Side-chain replacements in a minibinder against a Linum tenue RNase H type-1 domain-containing protein

The starting design was an 83-residue minibinder that rested its third and fourth helices against an RNase H type-1 domain-containing protein from Linum tenue. All structures and binding effects described here were computed, and none was checked by experiment.

The target, possibly one domain of the full protein: MDKDRALHHPSPPARTEELISWKPPPPERITLNSDGSVHHGTGSAAAGGLLRDHSGRCIAAYTISLGICSITRAELRGAVEGLQLAWDLGYRRVRVELDSRCAIHLISSNANPDHHHVSIIDRLQALARRDWEVVFSHVYREGNKCADFLANYGHSMPLGFHFVPASDPILMHWTLYDSQGLSESRLVMNEG

The starting binder: MEELAKKVLKKVLKLYGYKYIEELVKMPYDEFENVMKPLGEKYIEKNYPDLSPEEIGKLLFLYLKIAAKWYKKNKKKLKKKKR

The two are predicted to dock like this:
């Protein structure tokens, strides 16, 4: 009895399949890709990220072991430490790419964060307001593979900040993947 | 959008299970957020496919803010029940 009857031709779906790949920045800018990670069950948190130039070369990469904290704090810590690193290395035009839509909103708006995150948001905004150009952009996780690896790597590290050499075999796998423009499909929202 | 965030929280809590709500408020806040954030994100992506990444970010932020208020309120209720 519950028959599906099309009274007219069905409309296209609201989302389409797209190929997602990491895009390098233009020559005058570097990218910061960062991410956070929390192990299910323990609550152990880590973050990580990397800076790359327009050729896709890794300038610097890092992982951070954070102890117990929320995933939102881990994601924001990754961005904070990456921006500080970019500043310390003398870069003044940075595109920050995050796959956390909530973190992008927290950073980019006058949102009033809850008391759990206000201090880390204040740090990030203070960094972003220095005399440089910082742009925050969302990327899908399929285009954030290097940062995902680096965040997860922090779970195996002692507490604190650690550089990861560009020659790390797993990191090289993902930086090469990105430099070759390799992609994965993802269902994404139709434009318009 | 605040009303939509409240709806999302209600739906996520229902899906989690009314019988287990005390466990949510007994855990430290960071663990609560680590449970609730992916549940909210998955629900929003599934049920609101027309939202842009920016809109999802705002909705998820509001959802988490409302969830934090819910957590604090219900943690106080649990304390009063134990006196």
């Amino acid at each position: 009895m519950d028959k599906d009857r099309a009274l007219h031709h069905p409309s296209p779906p609201a989302r389409t399949e797209e190929l997602i790949s990491w895009k390098p920045p233009p020559p005058e800018r570097i990218t910061l890709n960062s991410d956070g990670s929390v192990h299910h069950g323990t609550g152990s948190a880590a973050a990580g990220g990397l800076l790359r130039d327009h050729s896709g070369r890794c300038i610097a990469a890092y992982t951070i072991s954070l102890g117990i904290c929320s995933i939102t704090r881990a994601e924001l810590r990754g961005a904070v430490e990456g921006l500080q690193l970019a500043w310390d290395l003398g870069y003044r035009r940075v595109r920050v790419e995050l796959d956390s839509r909530c973190a992008i909103h927290l950073i980019s708006s006058n949102a009033n964060p809850d008391h759990h995150h206000v201090s880390i948001i204040d740090r990030l905004q203070a960094l972003a307001r220095r005399d440089w150009e910082v742009v925050f952009s969302h990327v899908y996780r399929e285009g954030n593979k290097c940062a995902d690896f680096l965040a997860n790597y922090g779970h195996s590290m002692p507490l604190g900040f650690h550089f990861v050499p560009a020659s790390d075999p797993i990191l090289m796998h993902w930086t090469l993947y990105d430099s070759q423009g390799l992609s994965e499909s993802r269902l994404v929202m139709n434009e318009g | 959008m605040e009303e939509l965030a409240k709806k999302v929280l209600k739906k996520v809590l229902k899906l989690y299970g009314y019988k287990y709500i005390e466990e949510l408020v007994k855990m430290p806040y960071d663990e609560f957020e680590n449970v609730m954030k992916p549940l909210g994100e998955k629900y929003i992506e599934k049920n609101y496919p027309d939202l842009s990444p920016e809109e999802i970010g705002k909705l998820l932020f509001l959802y988490l803010k409302i969830a934090a208020k819910w957590y604090k309120k219900n943690k106080k209720k649990l304390k009063k029940k134990k006196r």

On binder helix 3, Asp30, Glu33 and Asn34 gathered around the target's Cys69 to Thr72 stretch, while Glu41 and Glu45 formed salt bridges with target Arg101. Helix 4 brought Pro53 and Ile56 against that same arginine, Leu60 against target Cys102, and Phe61 against target His105, Leu106 and the loop beyond.

The first variant changed binder glycine 57 to aspartate and phenylalanine 61 to methionine, and predicted binding was far weaker. Gly57 had just grazed target Arg101, Cys102 and His105. The variant had no reliable bound position, so crowding at 57 and loss of the ring at 61 are only plausible causes.

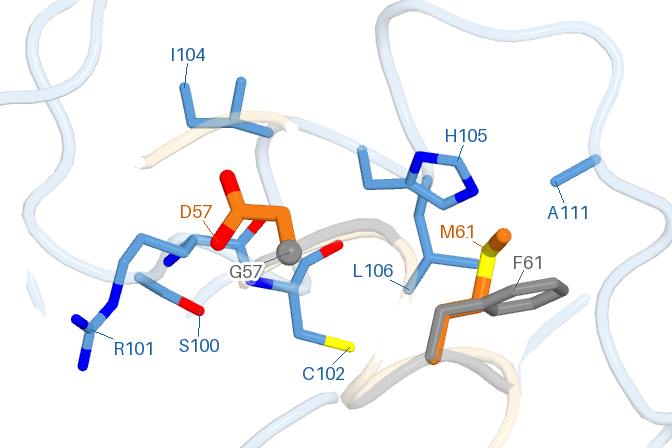
Glycine 57 to aspartate and phenylalanine 61 to methionine are overlaid on the earlier pose near target Arg101, Cys102 and His105, with old side chains gray, new ones orange and target residues blue. In every panel, a dashed line is a polar contact in that particular model; the text follows the consensus of the predictions, so the two can differ.

Replacing leucine 60 with phenylalanine and leucine 64 with lysine gave a design far inferior by the score. Both leucines had faced target Cys102, the second only lightly, and the binder no longer docked convincingly. A bulky ring or a partly buried charge may have suited this small nonpolar contact poorly.

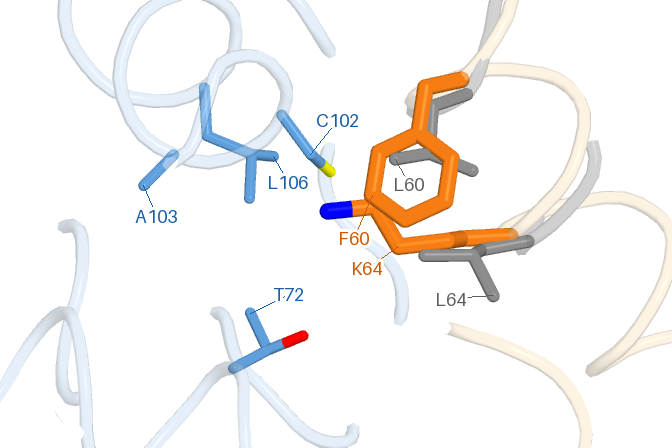
Leucine 60 to phenylalanine and leucine 64 to lysine are laid onto the earlier pose beside target Cys102 and Leu106.

With asparagine 34 to histidine and lysine 58 to arginine, predicted binding was much weaker. Asn34 had fitted against target Val38 and Ser70 and hydrogen-bonded to the Ile71 backbone, while binder Lys58 had leaned on target His105. The new placement was uncertain, but histidine may have been unable to copy the small amide's geometry.

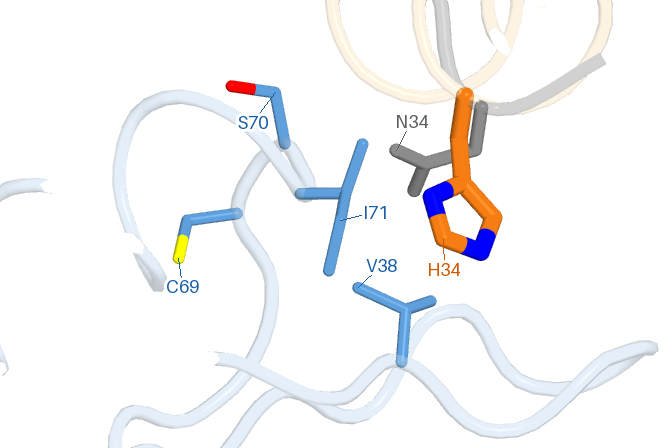
Asparagine 34 to histidine is superimposed on the earlier pose by target Val38, Ser70 and Ile71.

A variant combining glutamate 33 to threonine, glutamate 45 to tryptophan, aspartate 50 to valine and glycine 57 to methionine scored as far inferior. It removed the side chain that hydrogen-bonded to target Ser70, Thr72 and His117, along with one salt-bridge partner of target Arg101. No dependable complex emerged, and no single replacement could be blamed.

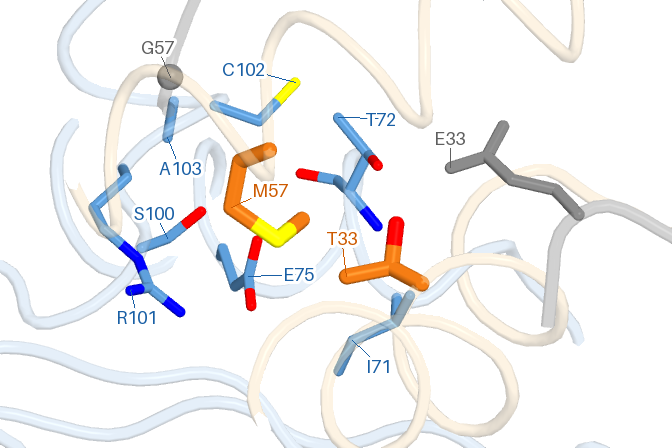
Glutamate 33 to threonine and glycine 57 to methionine appear on the earlier pose near target Thr72, Arg101 and Cys102.

Lysine 37 to histidine and proline 53 to aspartate made predicted binding stronger. Position 37 traded a salt bridge with target Glu75 for packing against target Ile71. Asp53, early in helix 4, stayed against target Arg101, added a salt bridge to it and hydrogen-bonded to target Tyr140. A carboxylate serving both partners seems a likely benefit, although His37 may have contributed. This variant became the current lead.

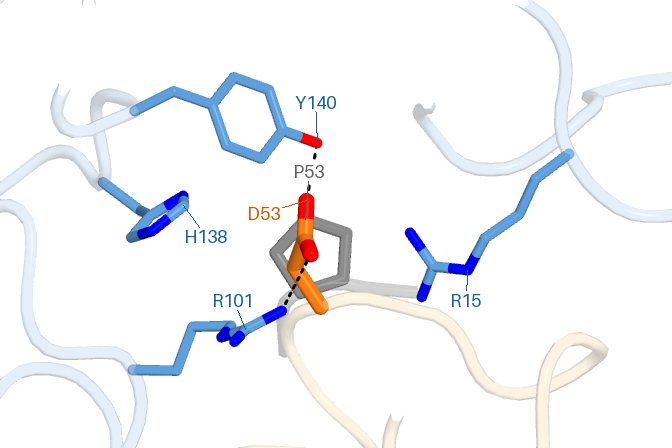
Proline 53 to aspartate is shown with target Arg101 and Tyr140.

Next came aspartate 30 to proline, asparagine 34 to arginine, lysine 58 to arginine and phenylalanine 61 to asparagine, together far inferior to the current lead by the score. The old residues had covered target Cys69 to Ile71 and the His105 patch. Disturbing both areas at once could explain why no trustworthy arrangement was found.

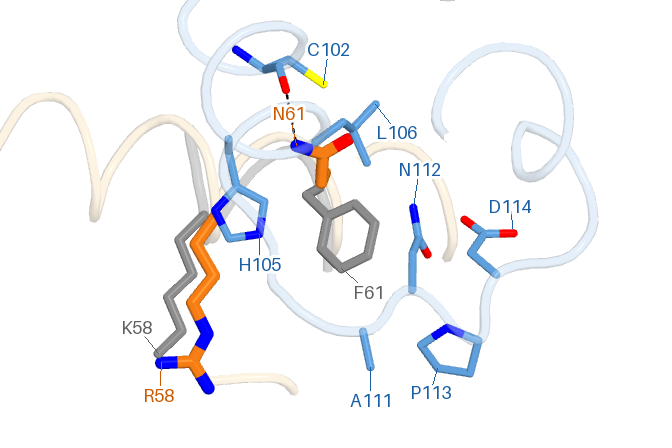
Phenylalanine 61 to asparagine and lysine 58 to arginine are drawn near target His105, Leu106 and Ala111.

Predicted binding was weaker after proline 38 to tyrosine and tyrosine 63 to methionine. Neither position held a consistent target contact before or after. Elsewhere, binder Glu33 lost its hydrogen bond to target Thr72 and binder Asp53 gained contact with target His138, suggesting an indirect shift in how the helices sat.

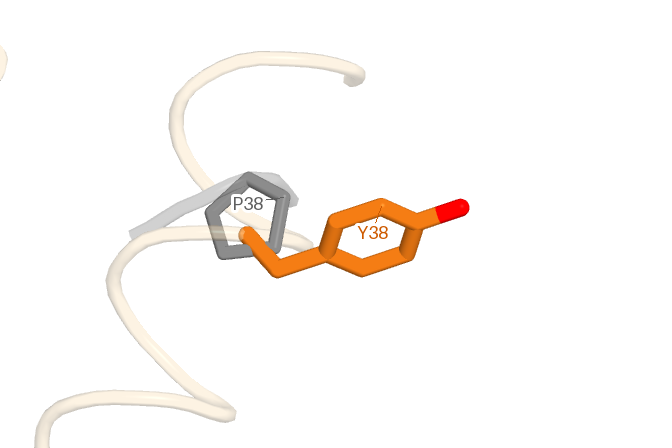
Proline 38 to tyrosine is shown with no target residue near enough to draw.

Glycine 57 to methionine, paired with lysine 58 to asparagine, left predicted binding far weaker. The binder could not be placed with confidence. Methionine probably needed room that glycine's close approach to the target helix did not offer, and the shorter asparagine may have lost lysine's contact with target His105.

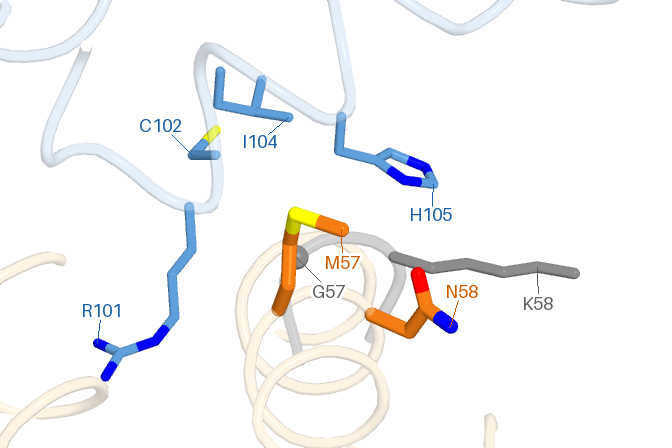
Glycine 57 to methionine and lysine 58 to asparagine appear beside target Arg101, Cys102 and His105.

Changing asparagine 34 to tyrosine, aspartate 53 to tyrosine, glycine 57 to asparagine and phenylalanine 61 to glutamine proved greatly inferior by the score. Gone were the amide that bonded to the target's Cys69 and Ile71 backbone, the charge paired with its Arg101 and the ring against its His105. Without a credible docked model, their shares in the loss stayed unknown.

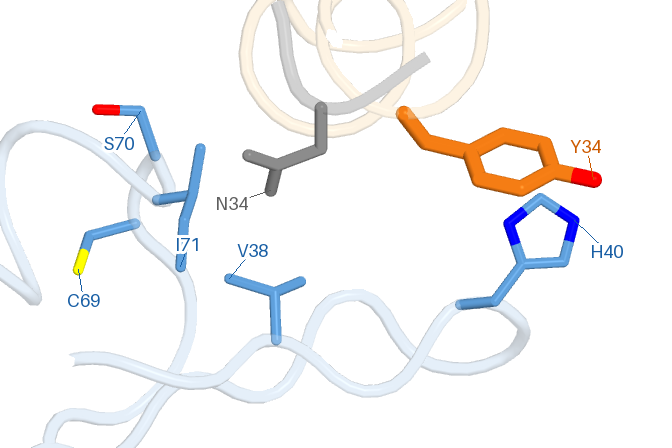
Asparagine 34 to tyrosine is overlaid on the earlier pose near target Val38, His40 and Ser70.

Predicted binding grew stronger with lysine 58 to glutamate and lysine 72 to glutamate. Glu58 lay against target His105 as lysine had, and Glu72 made a hydrogen bond to target His116 from a previously unengaged position. Acids may suit this histidine-rich surface better than lysines, since they can accept hydrogen bonds from the rings. Both replacements were carried forward.

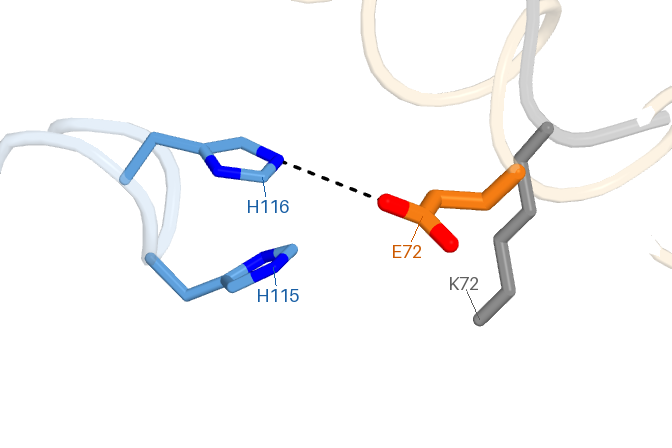
Lysine 72 to glutamate is shown with target His115 and His116.

Isoleucine 56 to tryptophan with lysine 65 to serine left the score essentially unchanged. Trp56 still rested on target Arg101, whereas Ser65 gave up a hydrogen bond to the target's Asn112 backbone and only brushed its Asp114. Binder Glu41 also lost its salt bridge to target Arg101, and binder Leu51 its backbone bond to target Arg15. The larger ring may have offset these losses, but the current lead was retained.

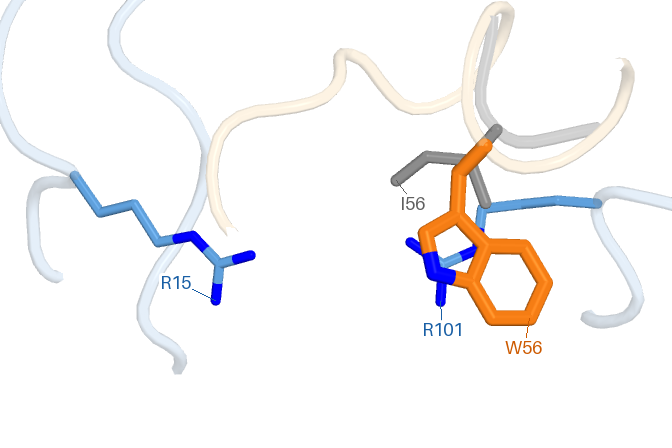
Isoleucine 56 to tryptophan is drawn with target Arg15 and Arg101.

The variant carrying glutamate 45 to alanine and leucine 60 to proline had far weaker predicted binding. It removed a salt bridge to target Arg101 and the leucine covering target Cys102, and its position became uncertain. Proline, which lacks a backbone amide hydrogen, may also have distorted helix 4.

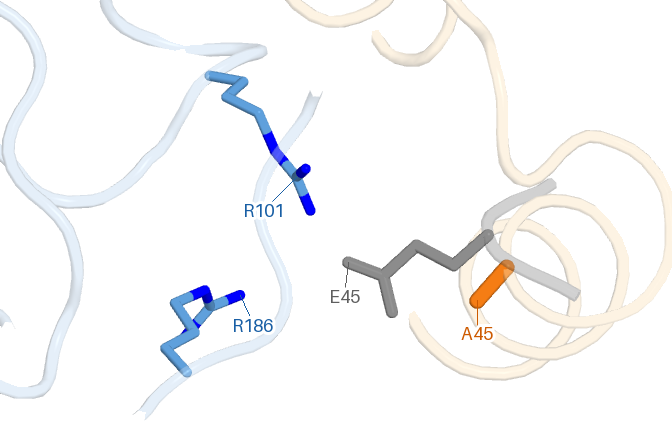
Glutamate 45 to alanine is laid onto the earlier pose near target Arg101 and Arg186.

Proline 49 to glutamine, aspartate 53 to isoleucine, isoleucine 56 to tyrosine and phenylalanine 61 to leucine were jointly far inferior by the score. No clear binding mode remained. Because a large ring had been tolerated at 56, suspicion falls more on the other replacements, including the loss of Asp53's bonds to target Arg101 and Tyr140.

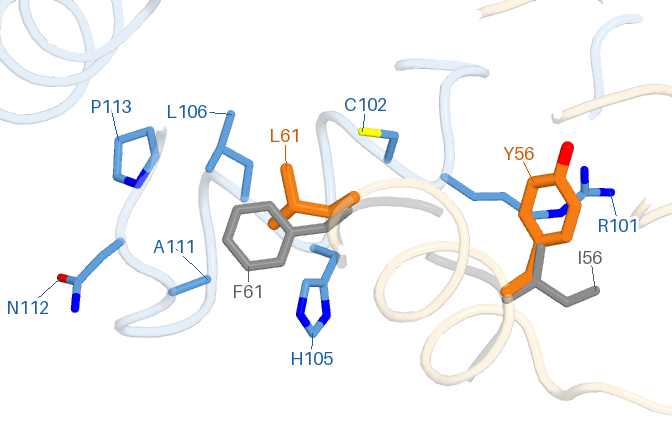
Phenylalanine 61 to leucine and isoleucine 56 to tyrosine appear with target Arg101, His105 and Leu106.

After proline 49 to glutamate and alanine 68 to asparagine, predicted binding was much weaker. Pro49, in the loop between helices 3 and 4, had offered a backbone hydrogen bond to target Arg15, and Ala68 had skimmed target Asp114 and His116. Proline's rigidity may have held the loop in place, though the new complex was too uncertain to confirm it.

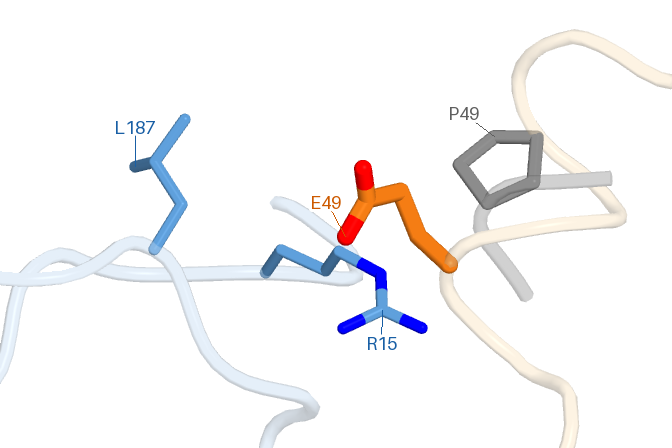
Proline 49 to glutamate is superimposed on the earlier pose by target Arg15 and Leu187.

Lysine 11 to glutamate, tyrosine 16 to glutamate, phenylalanine 61 to histidine and alanine 68 to serine produced a variant superior by the score. His61 kept a flat ring against target His105, Leu106 and Ala111, and the small hydroxyl of Ser68 hydrogen-bonded to target Asp114, although binder Glu72 lost its bond to target His116. The two helix 1 glutamates made no lasting contact and may have acted through overall charge. Credit could not be divided, and all four entered the current lead.

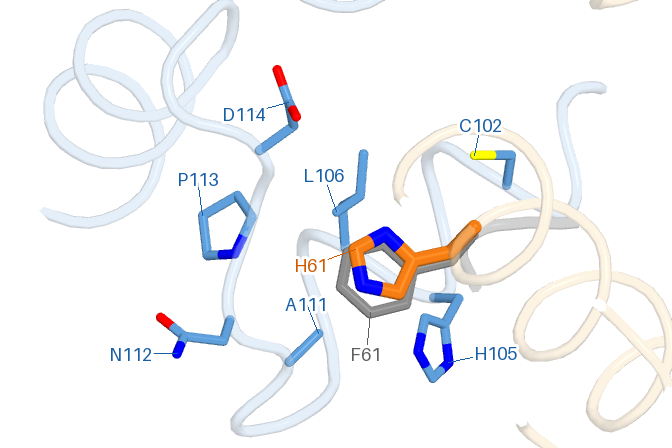
Phenylalanine 61 to histidine is shown with target His105, Leu106 and Ala111.

Leucine 39 to glutamate and arginine 83 to lysine made no appreciable difference to predicted binding. Neither position engaged the target in either form, which fits that result, and the replacements were not kept.

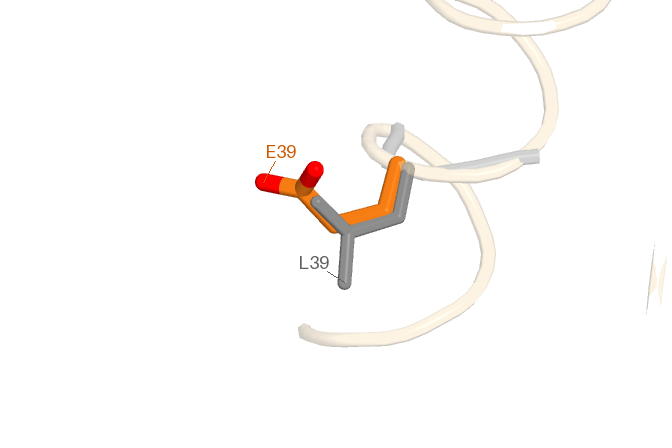
Leucine 39 to glutamate appears with no target residue within drawing range.

Together, asparagine 34 to leucine, proline 49 to aspartate, isoleucine 56 to aspartate and glutamate 72 to leucine gave far weaker predicted binding. The binder found no settled placement. Leucine is close to asparagine in size, but its side chain cannot hydrogen-bond to the target backbone. Losing the loop proline or the nonpolar cover on target Arg101 could also have mattered.

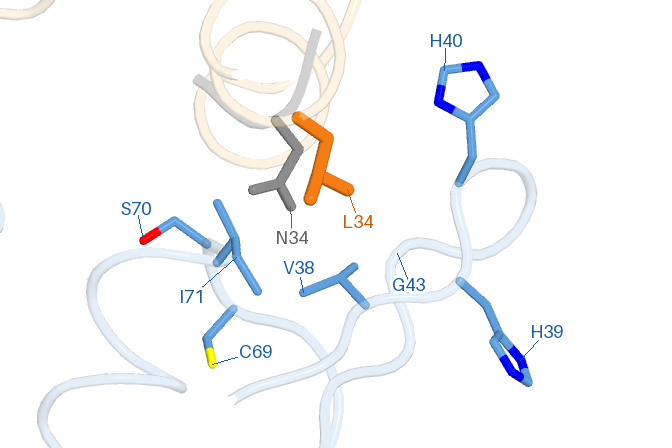
Asparagine 34 to leucine is drawn with target Val38, Cys69, Ser70 and Ile71.

Glutamate 41 to glutamine with glutamate 58 to valine was inferior to the current lead by the score. Neutral Gln41 made only glancing contact with target Arg101 where there had been a salt bridge, while Val58 still lay on target His105. The lost ion pair is the more visible explanation, but both replacements removed a negative charge.

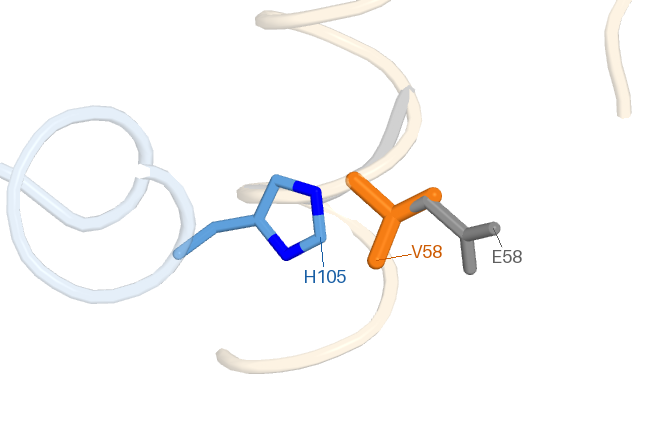
Glutamate 58 to valine is shown beside target His105.

The best design overall carried Glu11, Glu16, His37, Asp53, Glu58, His61, Ser68 and Glu72. Its predicted binding was far stronger than the starting design's, and its interface was modeled with confidence.

Its sequence: MEELAKKVLKEVLKLEGYKYIEELVKMPYDEFENVMHPLGEKYIEKNYPDLSDEEIGELLHLYLKIASKWYEKNKKKLKKKKR

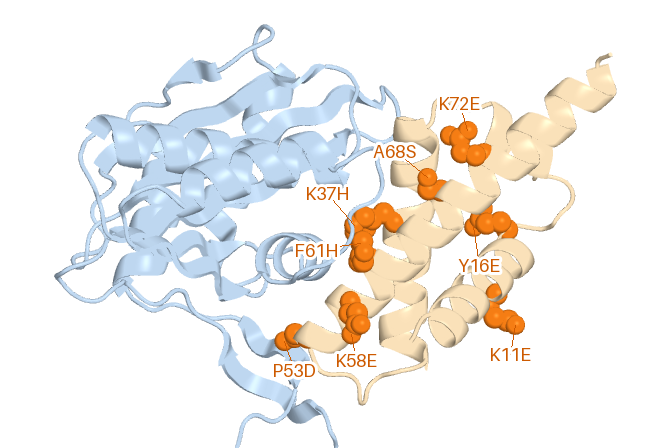
The whole final complex is shown with the target pale blue, the binder pale orange and the side chains that differ from the start as orange spheres.

For this target, the predictions favored surrounding its Arg101 with acids at binder positions 41, 45 and 53, the last also reaching target Tyr140, and with a nonpolar side chain at 56. On helix 3, they favored keeping Glu33 and Asn34 to hydrogen-bond with the target's Cys69 to Thr72 stretch, with His37 packed alongside. On helix 4, the preferred set was leucine at 60 against target Cys102, glutamate at 58 and an aromatic ring at 61 against target His105, and a small hydroxyl at 68 for target Asp114.

The predictions disfavored variants that added a side chain at Gly57, replaced Asn34, Pro49 or Leu60, removed the ring at 61 or neutralized the acids around target Arg101. Since every variant carried several replacements, these preferences are inferences from recurring patterns.